The target is an ArsR family transcriptional regulator from Thermoprotei.

Target sequence: MLYEDNDIVVMLAPHENELEKIITEILKREKKPLTVKEIHRYLEAIASEEKIRRTLYRLSSKNVVKHHKDGRYEFVGFNGEKK

Starting minibinder sequence: NPSSKNQLIIIIDEEDDGYEVHVKPENPKVLERLKNDKDYARDILSRIEEIFKALGLEEIIKKAVEKYEEMLNQ

Predicted starting complex, target first:
């Protein structure tokens, strides 16, 4: 974030590591599976659909996100209590 | 019904031939206020120019102002 006050925020488009955190938070808050297009609506100009797909693939490989057969993605990283 | 900030969001993204600037309201109330309160809209415009100058981004101030005005005319 380059600048923030009560009225204005100026930021750079996020790098991929930051994008992982942002997408994870979107999925946690929504608490339902989302498509890439639905995630992109939150991210508009700050991440392309292709970048979102790559990020979701990485999150899925880490077992933070589950990829459903219908093309939707769901947060599962804190699925219940840790043992 | 949490309090949300009523902020104008300006995003700078690198492109092959320079920077792109995107200007969007955080929520519809921000846009409504800017359209209905001309003194506030003028203040925000001046603050955009000052902020970009302070950040060393004078080169793209015109683009930022154009995108801001474009948002107001939707």
């Amino acid at each position: 974030m380059l600048y923030e006050d009560n009225d204005i925020v100026v930021m750079l488009a996020p790098h991929e590591n930051e994008l992982e955190k942002i997408i994870t938070e979107i999925l946690k808050r929504e608490k339902k599976p989302l498509t890439v297009k639905e995630i992109h609506r939150y991210l508009e100009a700050i991440a392309s659909e292709e970048k979102i797909r790559r990020t979701l693939y990485r999150l899925s490989s880490k077992n933070v996100v589950k990829h459903h057969k219908d093309g939707r993605y769901e947060f599962v990283g804190f699925n219940g209590e840790k043992k | 019904n949490p309090s949300s900030k009523n902020q104008l969001i300006i995003i700078i993204d690198e492109e092959d031939d320079g920077y792109e600037v995107h200007v969007k309201p955080e929520n519809p109330k921000v846009l409504e206020r800017l359209k209905n309160d001309k003194d506030y809209a003028r203040d925000i415009l001046s603050r955009i120019e000052e902020i970009f100058k302070a950040l060393g981004l004078e080169e793209i101030i015109k683009k930022a102002v154009e995108k801001y005005e474009e948002m107001l005319n939707q």

All structures and binding changes here are computed predictions, not lab measurements.

## Design 1: I11T and H22I

The binder's Ile11 rests against target Met11, Ala13 and Ile46, while His22, on its second strand, has no lasting contact. With I11T and H22I, predicted binding moves upward, and this design becomes the incumbent.

Thr11 gives up target Ile46 but hydrogen bonds to the backbone of Ala45. Ile22 covers target Ala45, Ile46 and Ala47, and binder Lys24 now meets target Glu44. Both the new hydrogen bond and the nonpolar packing plausibly help.

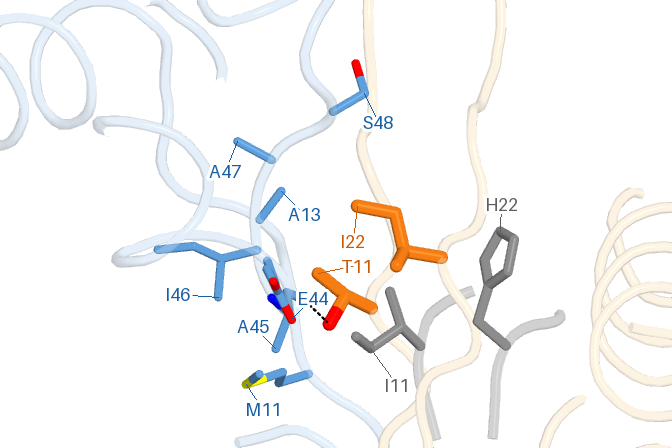
I11T and H22I near target Met11, Ala13 and Glu44 to Ser48, with old side chains gray, new ones orange and target residues blue. Dashes in these pictures mark polar contacts in a single prediction; the description keeps to bonds found in a majority of the models.

## Design 2: I10V and D13F

Binder Ile10 pairs its backbone with target Val9 and Met11 and touches Val10. The incumbent's Asp13 meets target Ala13 and forms a salt bridge with Lys51. With I10V and D13F, affinity is predicted to decrease.

Val10 keeps the old contacts. Phe13 trades target Lys51 for Ile46 and Ala47, both of which binder Ile22 loses. The ring may cost a charge pair while displacing a useful neighbor.

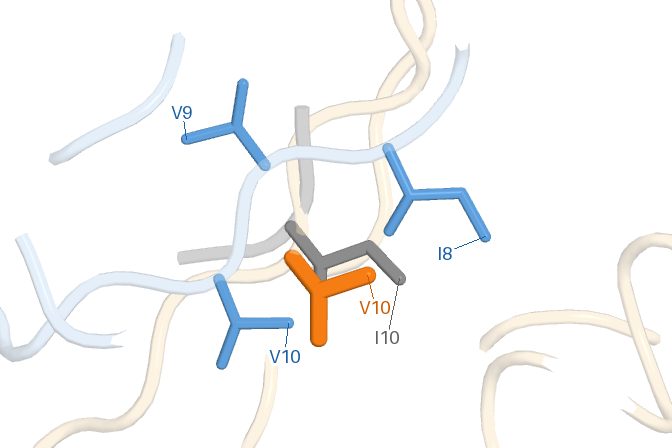
I10V beside target Ile8, Val9 and Val10.

## Design 3: D13L and R33V

D13L removes the binder's charged partner for target Lys51, and R33V replaces a helix residue that grazes target Asp7. In this variant, the modelled interaction is weakened.

Leu13 touches only target Ala13, Val33 makes no stable contact, and binder Ile22 loses target Ile46. Leucine resembles aspartate in shape but has no charge, so the missing salt bridge is a likely cause.

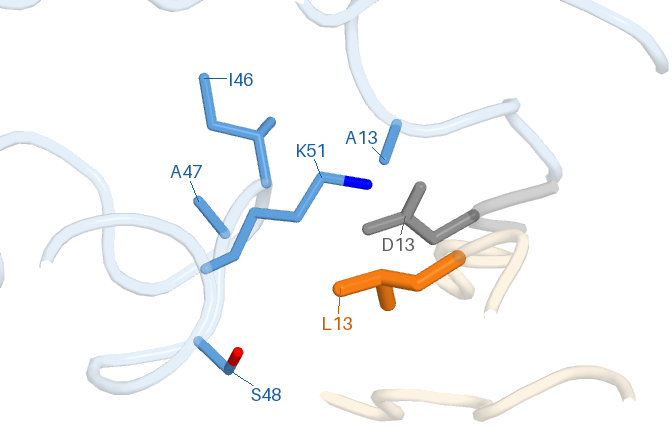
D13L among target Ala13, Ile46 and Lys51.

## Design 4: T11L and D13W

Binder Thr11 bonds to the backbone of target Ala45, and Asp13 pairs with target Lys51. The T11L and D13W mutations compromise predicted affinity.

Leu11 touches only target Met11, while Trp13 lies against target Ala13, Ala47 and Ser48. Binder Ile22 and Lys24 lose packing, and Glu15 reaches target Lys51 but also nears the like-charged Glu16. Bulk seems a poor substitute for the two polar links.

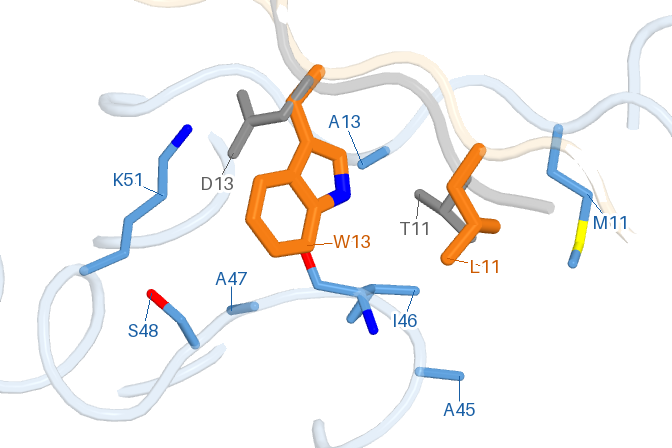
T11L and D13W with target Met11, Ala13, Ala45 and Lys51.

## Design 5: L8Y and R47N

Binder Leu8 makes backbone hydrogen bonds with target Asp7 and Val9. Arg47, on the binder's second helix, forms salt bridges with target Asp5 and Asp7 and leans on Ile8. L8Y and R47N are expected to lower affinity sharply.

The binder can no longer be placed reliably, so there are no new contacts to read. A bulky ring on the pairing strand or the loss of charge could be responsible.

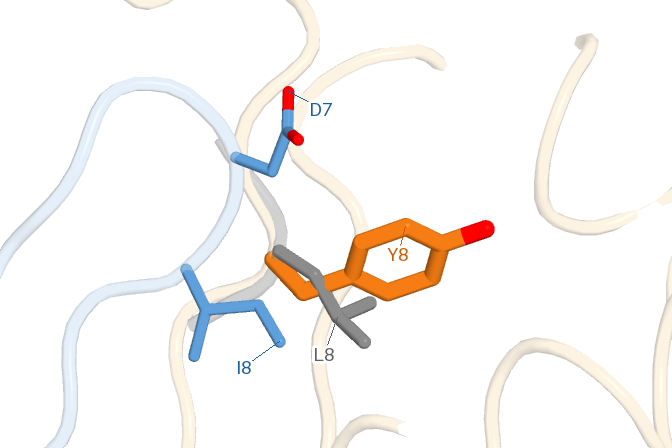
L8Y beside target Asp7 and Ile8.

## Design 6: D16P and K24R

Binder Asp16 sits in a loop without a regular target partner, while Lys24 forms a salt bridge with target Glu44. For D16P and K24R, the predicted direction of binding is downward.

Arg24 touches target Glu44 and Ala45 without the salt bridge, and binder Ile22 loses target Ile46. Pro16 gains no contact, though its rigid ring might strain the loop.

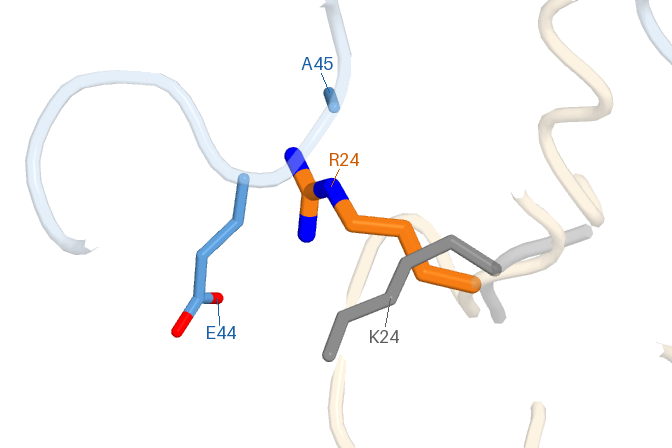
K24R next to target Glu44 and Ala45.

## Design 7: D13E and E14D

D13E lengthens the binder side chain facing target Lys51, and E14D shortens one that brushes target Leu12. With this swap, affinity is expected to fall.

Glu13 hydrogen bonds to target Ser48, leaving Lys51 to binder Glu15, and Asp14 has no lasting contact. Binder Thr11 gains target Ile46, but Ile12 loses target Val10. Net charge is unchanged, which suggests that the reach of each acid matters.

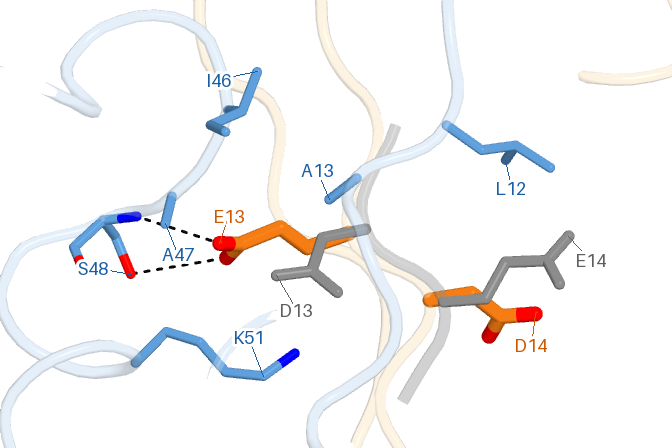
D13E and E14D near target Leu12, Ser48 and Lys51.

## Design 8: I22V and Y40I

Binder Ile22 covers target Ala45 to Ala47, and Tyr40 both packs against and hydrogen bonds to target Asp7. In the I22V and Y40I variant, the computed interaction is greatly weakened.

No dependable binding arrangement emerges. Valine offers less nonpolar surface and isoleucine lacks tyrosine's hydroxyl, so either mutation could contribute.

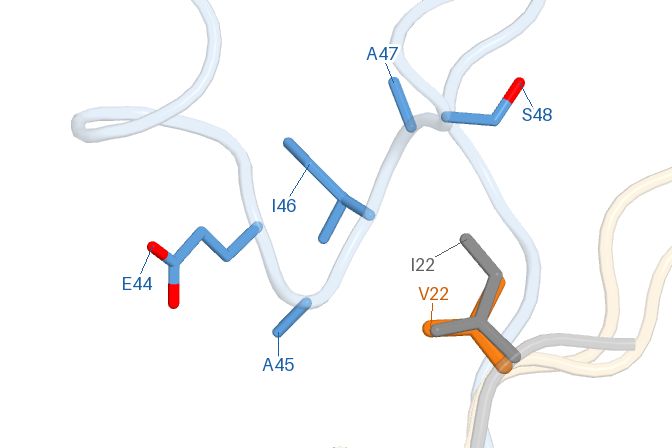
I22V, laid onto the incumbent's pose, beside target Glu44 to Ser48.

## Design 9: K5R and T11I

Binder Lys5 pairs with target Glu4, and Thr11 bonds to the backbone of target Ala45. K5R and the reversion T11I reduce predicted affinity.

Arg5 only skims target Glu4. Ile11 touches target Ala45 but has no hydroxyl to bond with it, and binder Asp13, Glu15 and Ile22 all shed contacts. This fits a role for threonine in seating the strand, although K5R may share the blame.

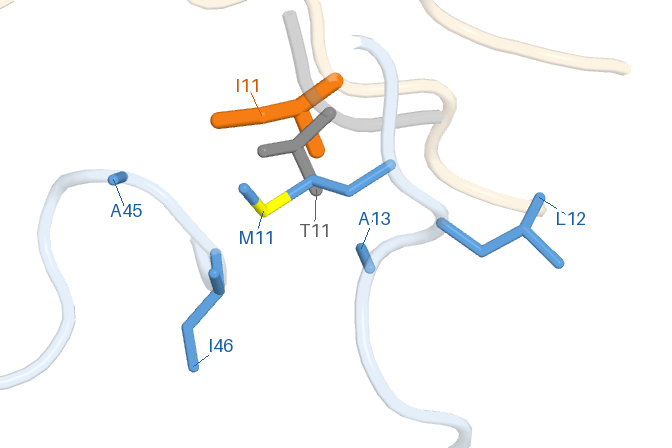
T11I among target Met11, Ala13, Ala45 and Ile46.

## Design 10: I12Q and E15F

Binder Ile12 nestles against target Val10 and Leu12 while its backbone pairs with Met11 and Ala13. The binder's Glu15 forms a salt bridge with target Arg54. I12Q and E15F are expected to cut affinity severely.

The prediction settles on no trustworthy complex. A polar group at a greasy site and a ring in place of a charge partner are both plausible liabilities.

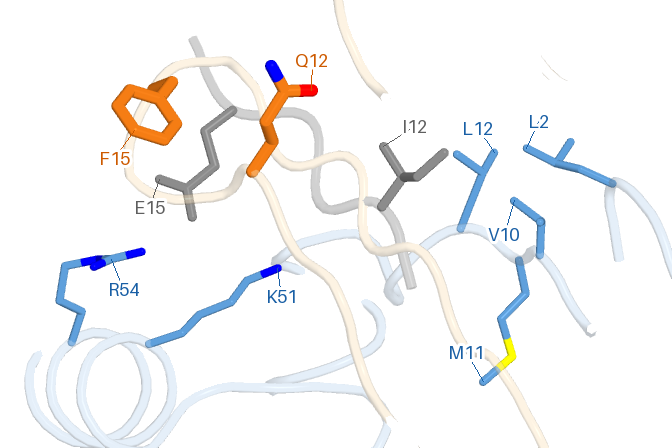
I12Q and E15F, laid onto the incumbent's pose, near target Val10, Leu12 and Arg54.

## Design 11: N6Y and K24H

Binder Asn6 lightly brushes target Asn6 and Asp7, and Lys24 pairs with target Glu44. With N6Y and K24H, predicted binding heads upward. This is the new incumbent, which also keeps I11T and H22I.

Tyr6 remains peripheral, while His24 lies against target Glu44 and Ala45. Binder Ile9 gains target Met11, and the salt bridges from positions 5 and 24 disappear. Arginine at 24 reached the same residues in a weaker design, so histidine's compact ring may fit better, or Tyr6 may help indirectly.

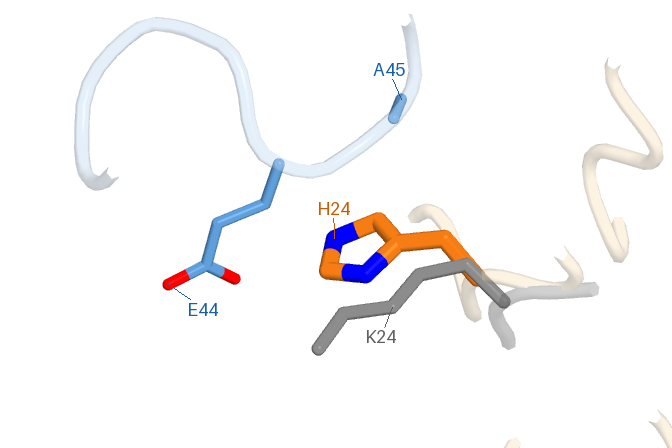
K24H next to target Glu44 and Ala45.

## Design 12: S3K and I48A

Binder Ser3 has no consistent target contact, and Ile48 just reaches target Ile8. Given S3K and I48A, affinity is predicted to drop steeply.

Lys3 grazes target Asn6, and Ala48 still grazes target Ile8. Elsewhere, binder Ile10 loses target Val10, and Tyr40 lets go of target Asp7. Perhaps Ile48 supports the binder's core, holding helix and strand in position.

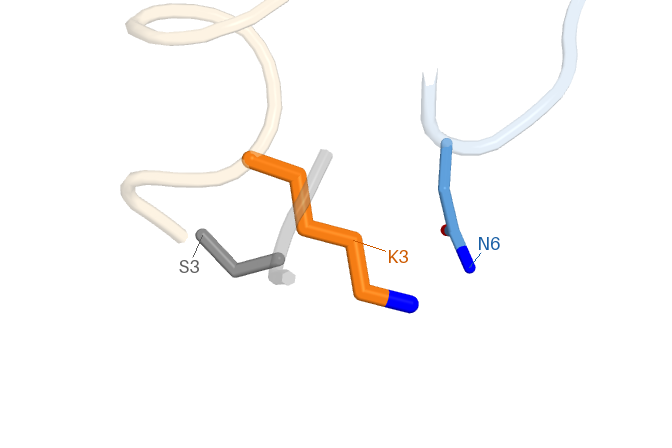
S3K near target Asn6.

## Design 13: S3F and Q7V

Binder Ser3 has no settled partner, whereas Gln7 hydrogen bonds to target Glu4 and the Asp5 backbone and touches Asp7 and Val9. In the S3F and Q7V variant, the modelled interaction is roughly preserved, and the incumbent stays.

Phe3 finds no partner either. Val7 keeps the packing without the hydrogen bonds, suggesting that those bonds add little.

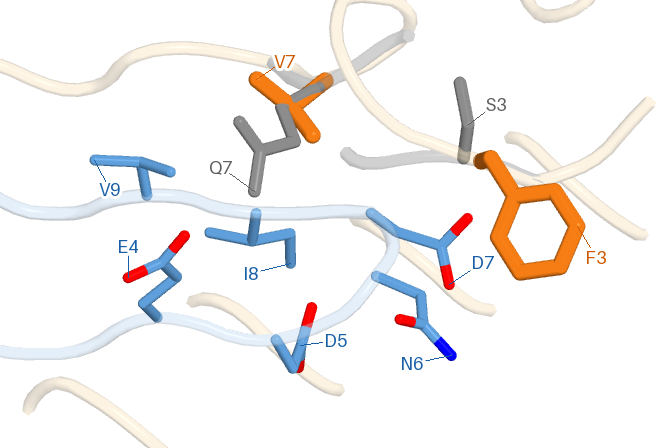
Q7V and S3F with target Glu4 to Val9.

## Design 14: Q7V and S46R

Q7V again replaces the glutamine bonded to target Glu4 and Asp5, now with S46R at a binder helix position lacking stable contact. These mutations largely spare predicted affinity, and neither is carried forward.

Val7 touches only target Asp7, and Arg46 stays unengaged. The glutamine's bonds again look dispensable.

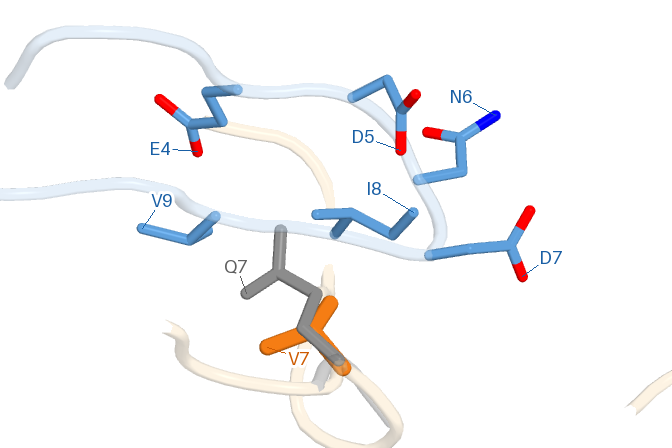
Q7V alongside target Glu4 to Val9.

## Design 15: R47N and L55Q

Binder Arg47 bridges to target Asp5 and Asp7, and Leu55 rests on target Leu2. R47N and L55Q are expected to leave affinity about intact, so the incumbent stands.

Asn47 merely brushes target Ile8, and Gln55 skims target Leu2 and Tyr3. The contacts do not explain why these losses cost so little. The result does point to L8Y as the likelier problem in design 5, though the backgrounds differ.

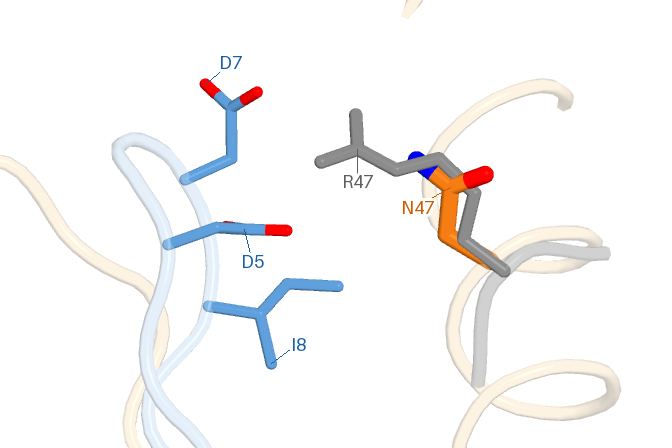
R47N near target Asp5, Asp7 and Ile8.

## Design 16: D13N and Y40F

D13N neutralizes the binder's partner for target Lys51, and Y40F removes the hydroxyl facing target Asp7. Predicted binding turns sharply downward.

Asn13 keeps a hydrogen bond to target Lys51, but Phe40 loses steady contact altogether. Binder Ile44 also leaves target Asp7, and Gln7 loses its hydrogen bonds. The hydroxyl may anchor this region, although the lost charge could matter too.

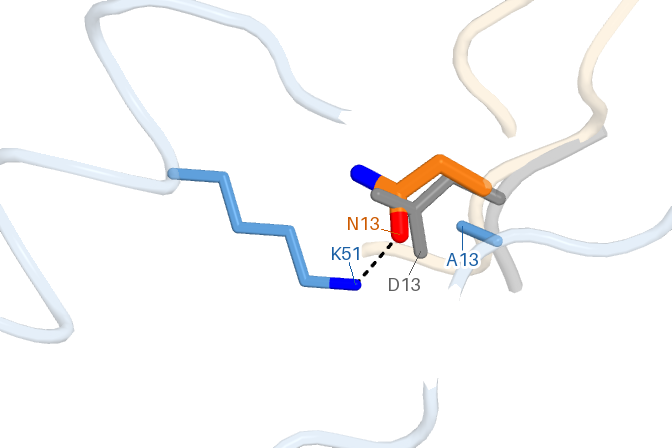
D13N beside target Ala13 and Lys51.

## Design 17: T11V and Y40F

Binder Thr11 and Tyr40 hydrogen bond to target Ala45 and Asp7, respectively. With T11V and Y40F, affinity is expected to decrease greatly.

No reliable pose is found. Both mutations roughly keep the shape while removing a hydroxyl, so at least one of those groups is probably important.

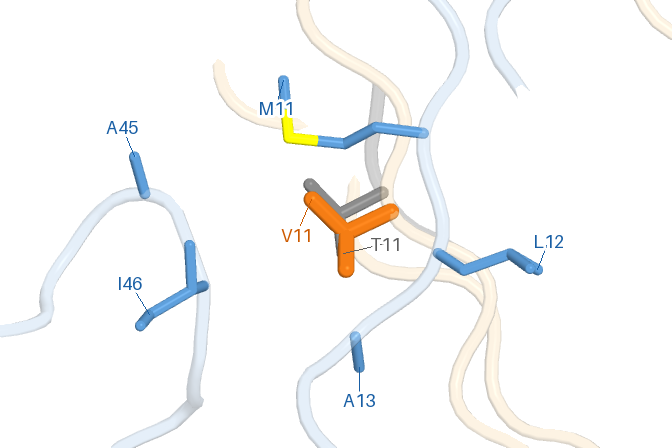
T11V among target Met11, Ala13, Ala45 and Ile46.

## What this target wants

The best overall is design 11, which carries N6Y, I11T, H22I and K24H and is predicted to bind far better than the start.

Final sequence: NPSSKYQLIITIDEEDDGYEVIVHPENPKVLERLKNDKDYARDILSRIEEIFKALGLEEIIKKAVEKYEEMLNQ

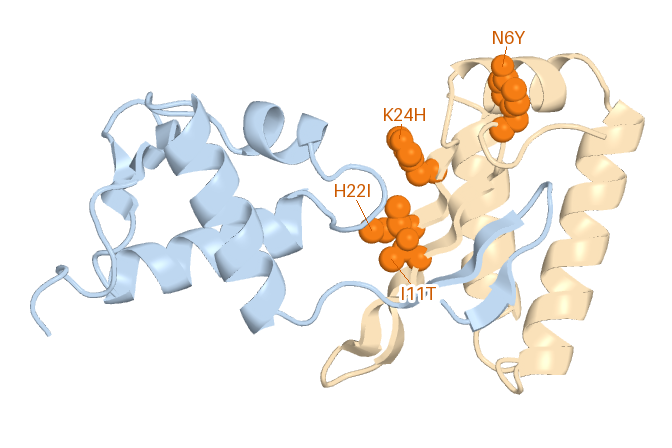
The final complex, with the target pale blue, the binder pale orange and side chains changed from the start as orange spheres.

The predictions favor a binder strand whose backbone at positions 8, 10 and 12 pairs with target Asp7 to Ala13, with nonpolar Ile10 and Ile12 covering target Val10 and Leu12. Around it, they favor precisely placed polar groups: threonine at 11 for the target's Ala45 backbone, aspartate at 13 for its Lys51, tyrosine at 40 for its Asp7 and possibly glutamate at 15 for its Arg54. Isoleucine at 22 and histidine at 24 suit target Glu44 to Ala47, while binder Ile44, Ile51 and Phe52 add hydrophobic packing around target Ile8 and Val10.

Binder positions 7, 46, 47 and 55 appear more forgiving. The predictions disfavor designs that replace Asp13, strip the hydroxyls at 11 and 40, put a ring at 8, make 12 polar or shrink 22 or 48. Because every mutation comes paired with another, each of these preferences remains an inference.